# Editing a minibinder against a plasmid stabilization system protein

The target is a plasmid stabilization system protein from Deinococci, or possibly one domain of it.

Target sequence: MTFEVVFTREADADLEAITDTRTRAAIIRKASELETEPMAKGKPLSGSLKDYRSLRAAGQRYRTIYQVGVLEGRVTVVVIGIRQEDDKRDVYGVAGKR

Starting minibinder, 94 residues: DVEEAVREALRKRFPDVEVSKSQLKKAIKKGLLAIPYTDKEGRKMNLMVLAFPSEESDTYEFLFYRKWRDGAPYEIDAASATISEEVVEAFLAQ

The predicted pose of the binder on its target:
Amino acid sequence: MTFEVVFTREADADLEAITDTRTRAAIIRKASELETEPMAKGKPLSGSLKDYRSLRAAGQRYRTIYQVGVLEGRVTVVVIGIRQEDDKRDVYGVAGKR
Amino acid sequence: DVEEAVREALRKRFPDVEVSKSQLKKAIKKGLLAIPYTDKEGRKMNLMVLAFPSEESDTYEFLFYRKWRDGAPYEIDAASATISEEVVEAFLAQ
């Protein structure tokens, strides 16, 4: 089954903030892979993020946070960012606030 | 031969978008270019062109993806091409 992968307005803004072309391309390529088997890719999250999954990209420091709507056939990317433990800009902290 | 490789890469997912020689040169020199177009349903889109040298080989990587110009949520649709560095450099010299 092929899923429609969409970016929210906030995720698009996250992508636009990444000025390095190689990094941006790597993130887009990994996100495009979610067109197939999005529930077999990425890592399920827990707690306040229990409905989300996290996909590693761009040298394993970036995370793409997404939801899968199986009935809609849609993957919604909600956050793109770096994993920075103990920093309020941490991608998982940002995802919790959106 | 850059133009032919790009045309082939775009054929499946972006058949109605034409990228000019000057646009390709700009994309290669800047690494990123936004090319406005209107799709078959009348939606105002940008074709985003990313171009950068590969870290693993003597090639350039090209990635093409679309996004709405108005910032609404959008389906990522993408195509790519890999073109030898030698061919790209010859293209830029024209």

The site combines a target strand, which offers backbone hydrogen bonds at Val5 and Phe7, with a helical surface. There, the target's nonpolar Ala25 and Ile28 lie among charged residues such as Asp12, Glu16, Arg22 and Arg29. The binder meets the site with its second and third strands and nearby loops.

All structures here, and all judgments of whether binding rises, falls or holds, are computed rather than measured.

## Leu50Glu

Leu50, on the binder's second strand, rests against target Thr21, Arg24 and Ala25. The Leu50Glu variant's predicted interaction loses much of the starting design's strength. No reliable binding arrangement emerges, probably because burying a charge in this snug spot is costly. Leu50 stays.

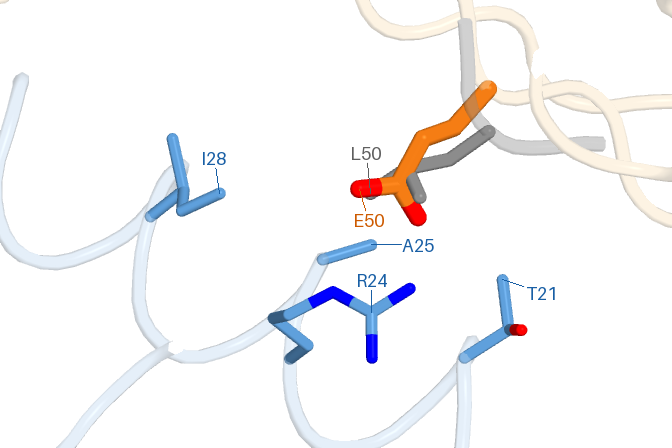
Leu50Glu, with the old side chain gray, the new one orange, and target Thr21, Arg24, Ala25 and Ile28 blue. Throughout, dashed lines are the polar contacts of just the one model drawn; the text counts only contacts that most of the models share.

## Ile76Leu

In a binder loop, Ile76 touches target Phe7 and makes a backbone hydrogen bond with Val5. Following Ile76Leu, the binder is predicted to bind more strongly.

Leucine keeps that bond and nestles among target Val5, Phe7, Ile28, Ala31 and Ser32, although binder Arg13 loses its salt bridge to target Glu35. Branching one carbon farther from the backbone seems to let it fill the pocket between strand and helix. This variant becomes the best design so far.

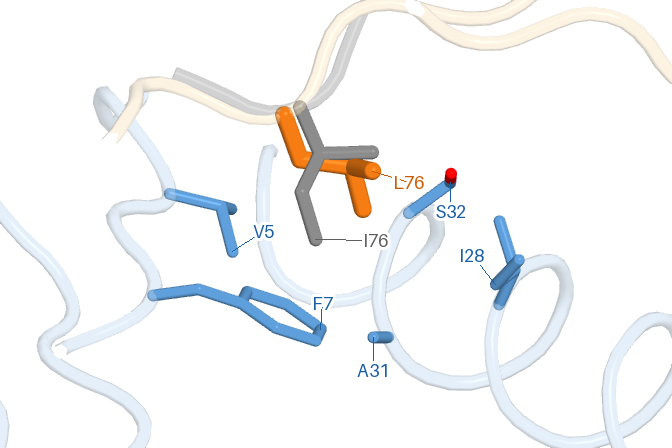
Ile76Leu among target Val5, Phe7, Ile28, Ala31 and Ser32.

## Glu55Tyr and Leu76Thr

The binder's loop residue Glu55 forms a salt bridge with target Arg22, while Leu76 fills the pocket. According to the prediction, Glu55Tyr with Leu76Thr makes the binder far worse at holding the target.

Tyr55 hydrogen-bonds to target Arg22, and Thr76's side chain reaches only target Phe7. Both the lost charge pair and the emptier pocket may contribute, and neither edit is kept.

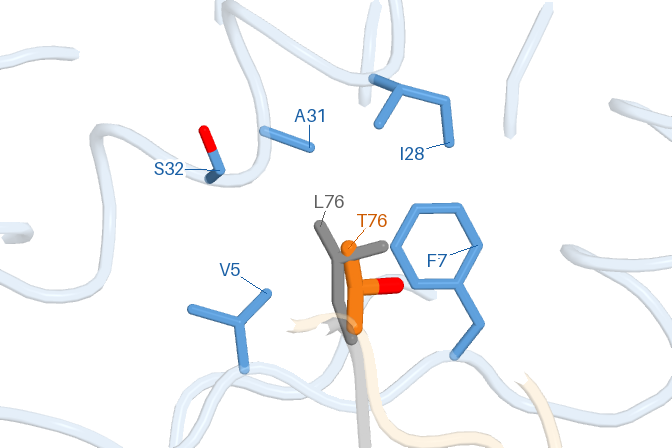
Leu76Thr among target Val5, Phe7, Ile28, Ala31 and Ser32.

## Pro73Glu

Pro73, in a binder loop, lies against target Thr8. With Pro73Glu, the computed verdict is impaired binding. Glutamate touches both Val6 and Thr8 on the target, so the contacts do not explain the decline. The edit is set aside.

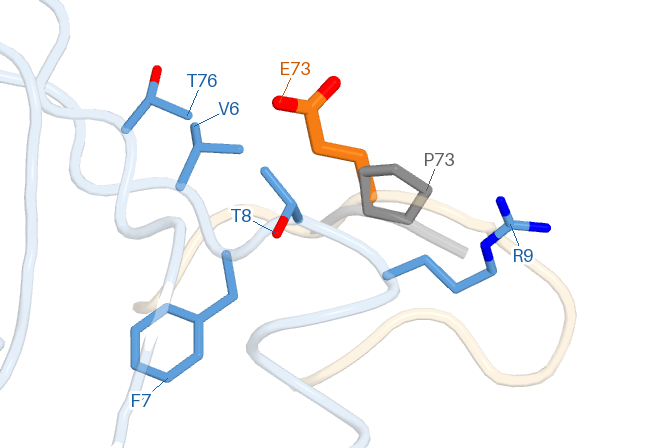
Pro73Glu near target Val6, Phe7, Thr8 and Arg9.

## Phe52Leu and Leu76Asp

Phe52, on the binder's second strand, covers target Thr21, Arg22 and Ala25, and Leu76 occupies the pocket. Phe52Leu with Leu76Asp is expected to come out far behind the best design so far. The binder cannot be placed with confidence. A charge in the nonpolar pocket is a likely cause, though losing the ring may also matter. Both edits are dropped.

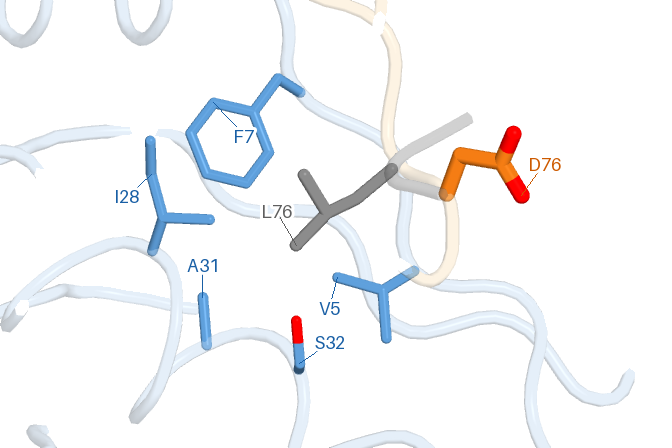
Leu76Asp, laid onto the earlier design's pose, with target Val5, Phe7, Ile28, Ala31 and Ser32.

## Leu50Asn and Tyr74Thr

Binder Leu50 sits on the target helix. Tyr74, in a binder loop, touches target Phe7 and Asp12, pairing backbones with the first and hydrogen-bonding to the second. What Leu50Asn and Tyr74Thr do together is sharply reduce predicted binding. No convincing complex forms, perhaps because both smaller, polar residues give up hydrophobic packing. Neither is kept.

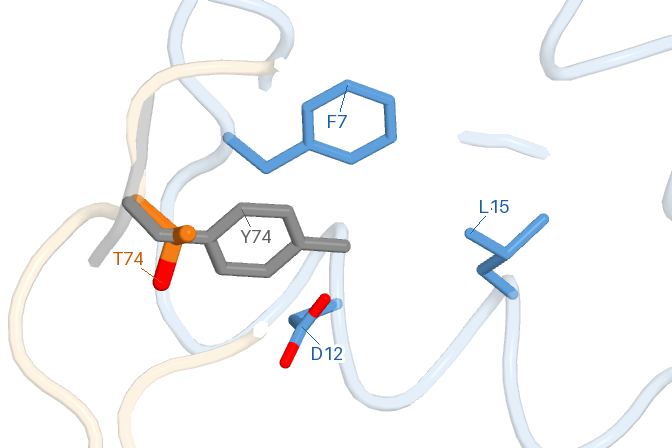
Tyr74Thr beside target Phe7, Asp12 and Leu15.

## Phe52Val and Lys67Val

Binder Phe52 covers the helix, while Lys67, on the third strand, forms salt bridges with target Asp12 and Glu16. With Phe52Val and Lys67Val, the modelled interaction is far weaker than that of the best design so far. Its geometry becomes uncertain, plausibly because valine supplies neither a broad ring nor a charge. Both edits are discarded.

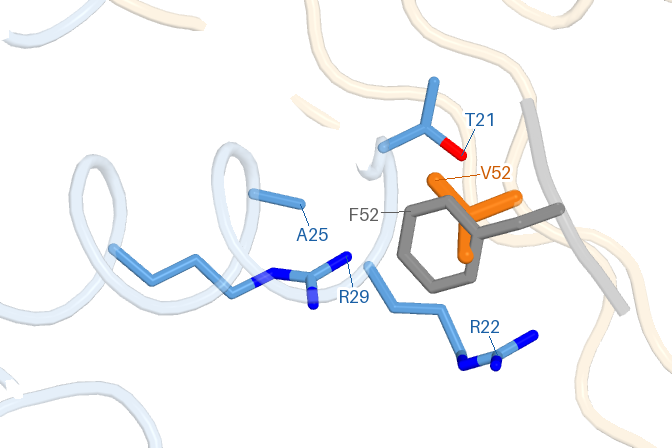
Phe52Val beside target Thr21, Arg22, Ala25 and Arg29.

## Glu75Ile and Leu76Pro

Next to the pocket-filling Leu76, binder Glu75 touches the like-charged target Glu4. Following Glu75Ile and Leu76Pro, the binder is predicted to bind more weakly.

Ile75 takes over the backbone bond to target Val5 and touches Phe7, while Pro76 only grazes the target. Binder Tyr74 also loses its hydrogen bond to target Asp12. Proline has no backbone NH to donate, which may force the loop to shift. The pair is not retained.

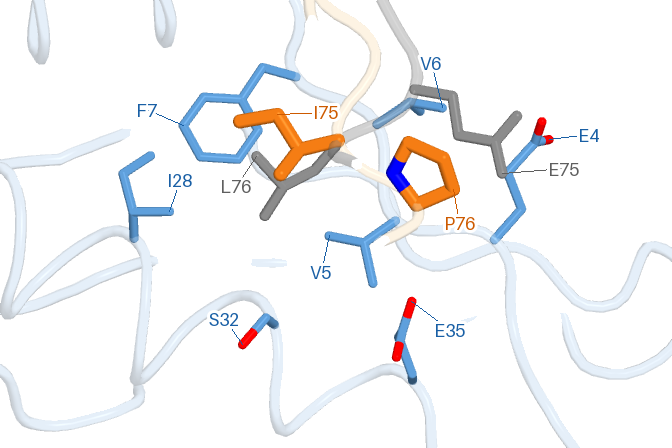
Glu75Ile and Leu76Pro near target Glu4, Val5, Phe7 and Glu35.

## Pro73Lys

Pro73Lys replaces the binder proline that touches target Thr8. According to the prediction, it makes the binder worse at holding the target. Lysine finds no lasting partner, binder Tyr65 loses contact with target Leu15, and binder Asp77 approaches the like-charged target Glu35. These shifts may account for the loss, and proline stays.

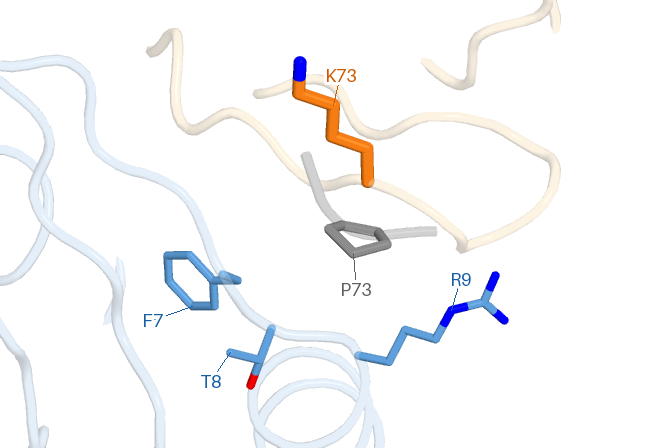
Pro73Lys near target Phe7, Thr8 and Arg9.

## Leu76Phe

Binder Leu76 touches both the strand and helix sides of the pocket. If Leu76Phe is introduced, the predicted verdict is impairment. The ring keeps most contacts but misses target Ala31, and binder Pro73 leaves target Thr8. Phenylalanine may be too bulky to seat well, so leucine remains.

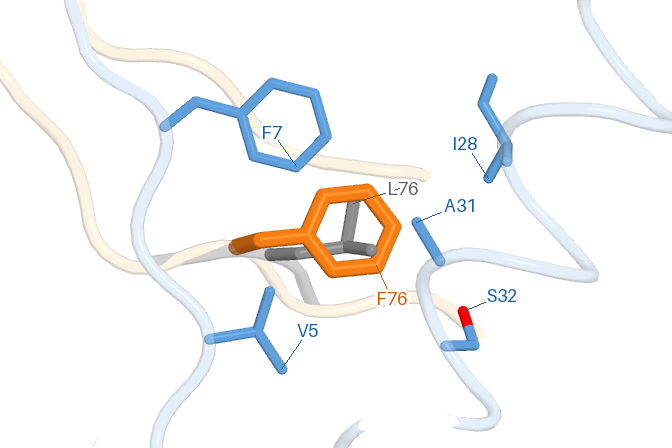
Leu76Phe among target Val5, Phe7, Ile28, Ala31 and Ser32.

## Tyr65Ile

Tyr65, on the binder's third strand, spans target Leu15 and Ile28. Tyr65Ile is expected to fall far behind the best design so far. Isoleucine touches only Ile28, suggesting that this position needs reach as well as nonpolar character. Tyrosine stays.

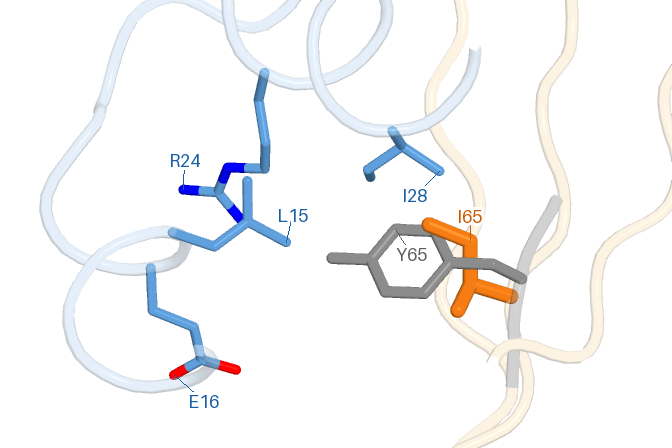
Tyr65Ile beside target Leu15, Glu16, Arg24 and Ile28.

## Leu50Asp and Pro73Asn

Binder Leu50 contacts target Thr21, Arg24 and Ala25, and binder Pro73 contacts target Thr8. Together, Leu50Asp and Pro73Asn greatly reduce computed binding. The binder finds no dependable placement. This echoes Leu50Glu and casts suspicion on the aspartate, although its effect is not isolated. Both edits are dropped.

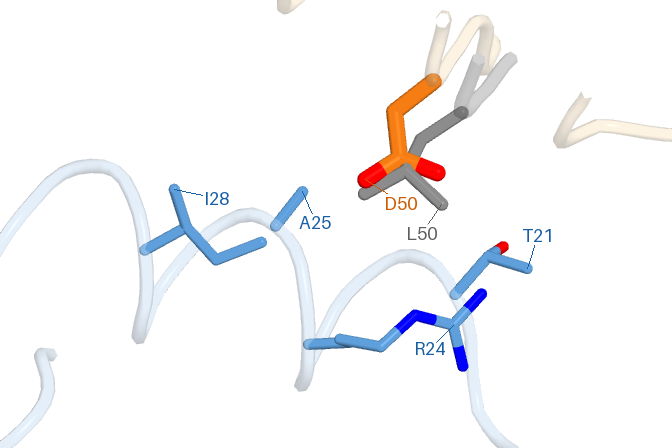
Leu50Asp beside target Thr21, Arg24, Ala25 and Ile28.

## Tyr65Ser

Tyr65Ser removes the binder ring lying across target Leu15 and Ile28. The predicted interaction loses a great deal of strength against the best design so far. No clear binding mode remains, probably because serine is too small and polar to cover this patch. Tyr65 is kept.

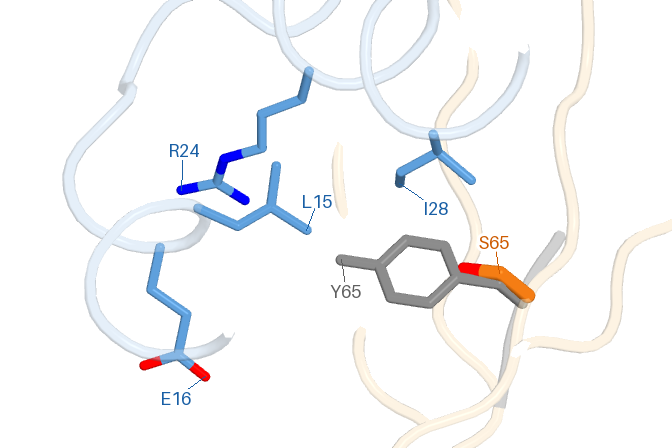
Tyr65Ser beside target Leu15, Glu16, Arg24 and Ile28.

## Glu75Leu

Binder Glu75 lies against target Glu4, putting two negative charges close together. Following Glu75Leu, the binder is predicted to bind about as strongly as before. Leucine keeps the contact without the charge, so the repulsion apparently costs little. The edit is not carried forward.

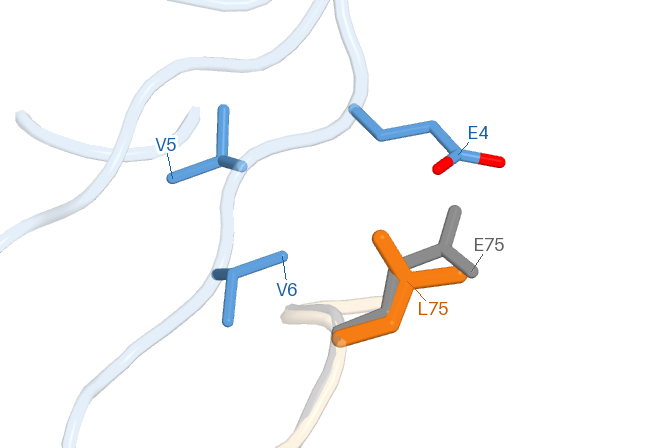
Glu75Leu near target Glu4, Val5 and Val6.

## Met48Arg

Met48, on the binder's second strand, just brushes target Glu16. According to the prediction, Met48Arg loosens the binder's hold.

Arginine gains a salt bridge to Glu16 but also approaches the positive target Arg24. Elsewhere, binder Arg13 regains its bridge to target Glu35, while binder Tyr65 loses target Leu15. Repulsion and lost packing may outweigh the new charge pairs. Met48 stays.

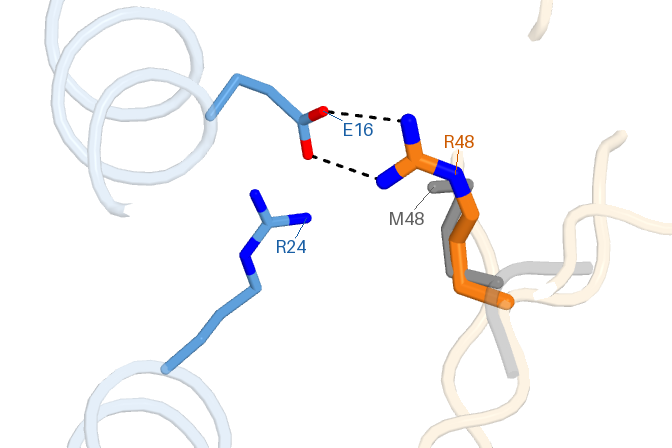
Met48Arg with target Glu16 and Arg24.

## Phe52Tyr

Binder Phe52 lies over target Thr21, Arg22 and Ala25. With Phe52Tyr, the computed verdict is improved binding. Tyrosine preserves those contacts and adds a hydrogen bond to target Arg29, so its hydroxyl probably explains the gain. The best design so far now carries Tyr52 and Leu76.

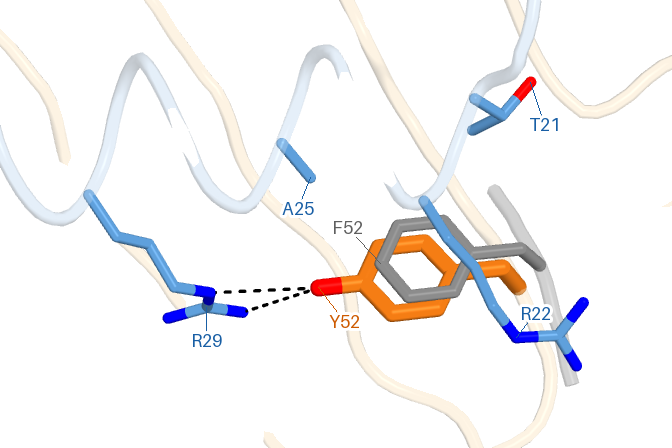
Phe52Tyr beside target Thr21, Arg22, Ala25 and Arg29.

## Leu63Lys and Tyr74Ala

Leu63, on the binder's third strand, presses against target Ala25, Ile28 and Arg29, while binder Tyr74 engages target Phe7 and Asp12. Leu63Lys with Tyr74Ala is expected to trail the best design so far by a wide margin. The complex is poorly defined, which could reflect a buried charge near Arg29, the missing ring, or both. Neither edit is kept.

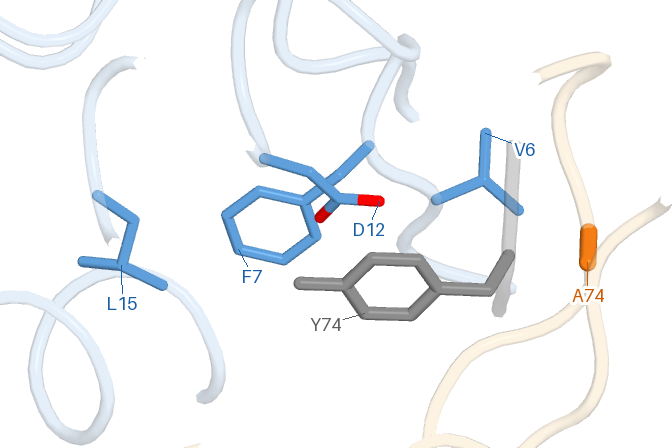
Tyr74Ala beside target Val6, Phe7, Asp12 and Leu15.

## Leu76Ile

Leu76Ile returns the binder's pocket-filling leucine to the starting residue, now with Tyr52 present. What it does is sharply reduce predicted binding. Isoleucine keeps the backbone bond to target Val5, but its side chain again reaches only Phe7, supporting the idea that shape matters here. Leu76 stays.

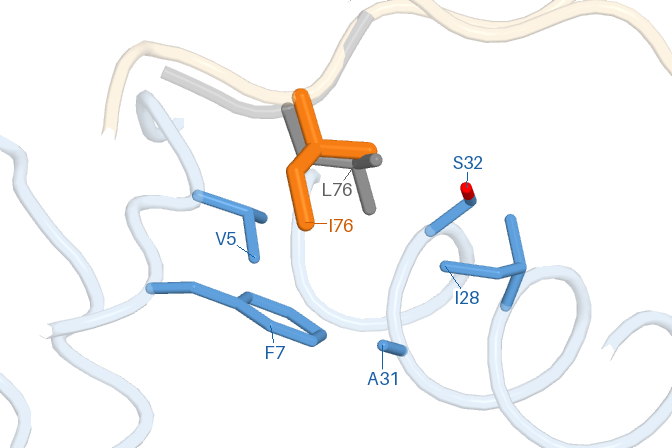
Leu76Ile among target Val5, Phe7, Ile28, Ala31 and Ser32.

## Trp68Pro and Pro73Glu

Trp68, on the binder's third strand, has no consistent target contact, while binder Pro73 touches target Thr8. With Trp68Pro and Pro73Glu, the modelled interaction gains strength over the best design so far.

Pro68 likewise lacks a lasting contact, and Glu73 touches target Val6 and Thr8, just as when it lowered predicted binding alone. The contacts therefore do not explain the gain. Proline might reshape the adjoining loop, but it is never tried alone, and Tyr52 is now present too. Both edits are kept.

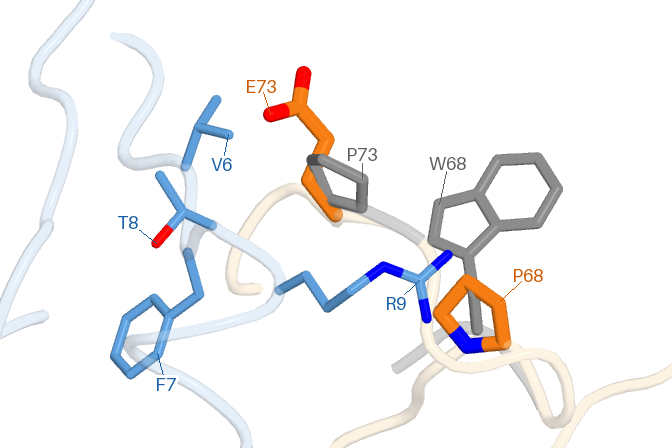
Trp68Pro and Pro73Glu with target Val6, Phe7, Thr8 and Arg9.

## The design with Phe52Tyr, Trp68Pro, Pro73Glu and Ile76Leu

The best design overall carries these four edits. It is predicted to bind far better than the start, with a confidently modelled interface.

Final sequence: DVEEAVREALRKRFPDVEVSKSQLKKAIKKGLLAIPYTDKEGRKMNLMVLAYPSEESDTYEFLFYRKPRDGAEYELDAASATISEEVVEAFLAQ

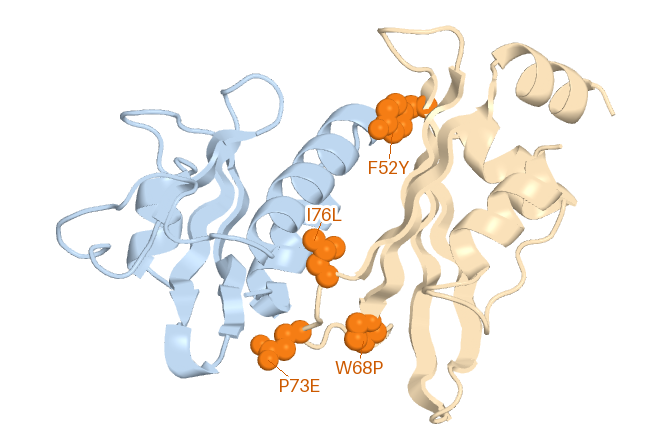
The final complex, with the target pale blue, the binder pale orange, and side chains that differ from the start as orange spheres.

## What this target wants from a binder

The predictions favor a closely fitted nonpolar center. At binder position 76, leucine suits the pocket better than isoleucine or phenylalanine. Binder Leu50 and Leu63 cover the helix, and the large ring of Tyr65 spans target Leu15 and Ile28.

Around that center, the favored design combines packing with hydrogen bonds through binder Tyr52 and Tyr74, and pairs backbones with the target strand at binder positions 74 and 76. It also keeps salt bridges from binder Glu55, Glu61 and Lys67, though their separate value is untested. Binder position 75 tolerates leucine, while Glu73 is favored only in the variant that also has Pro68.

The predictions argue against charged or small polar residues in the center, shrinking the aromatic side chains, proline where the backbone must donate a hydrogen bond, and new salt bridges that bring like charges together.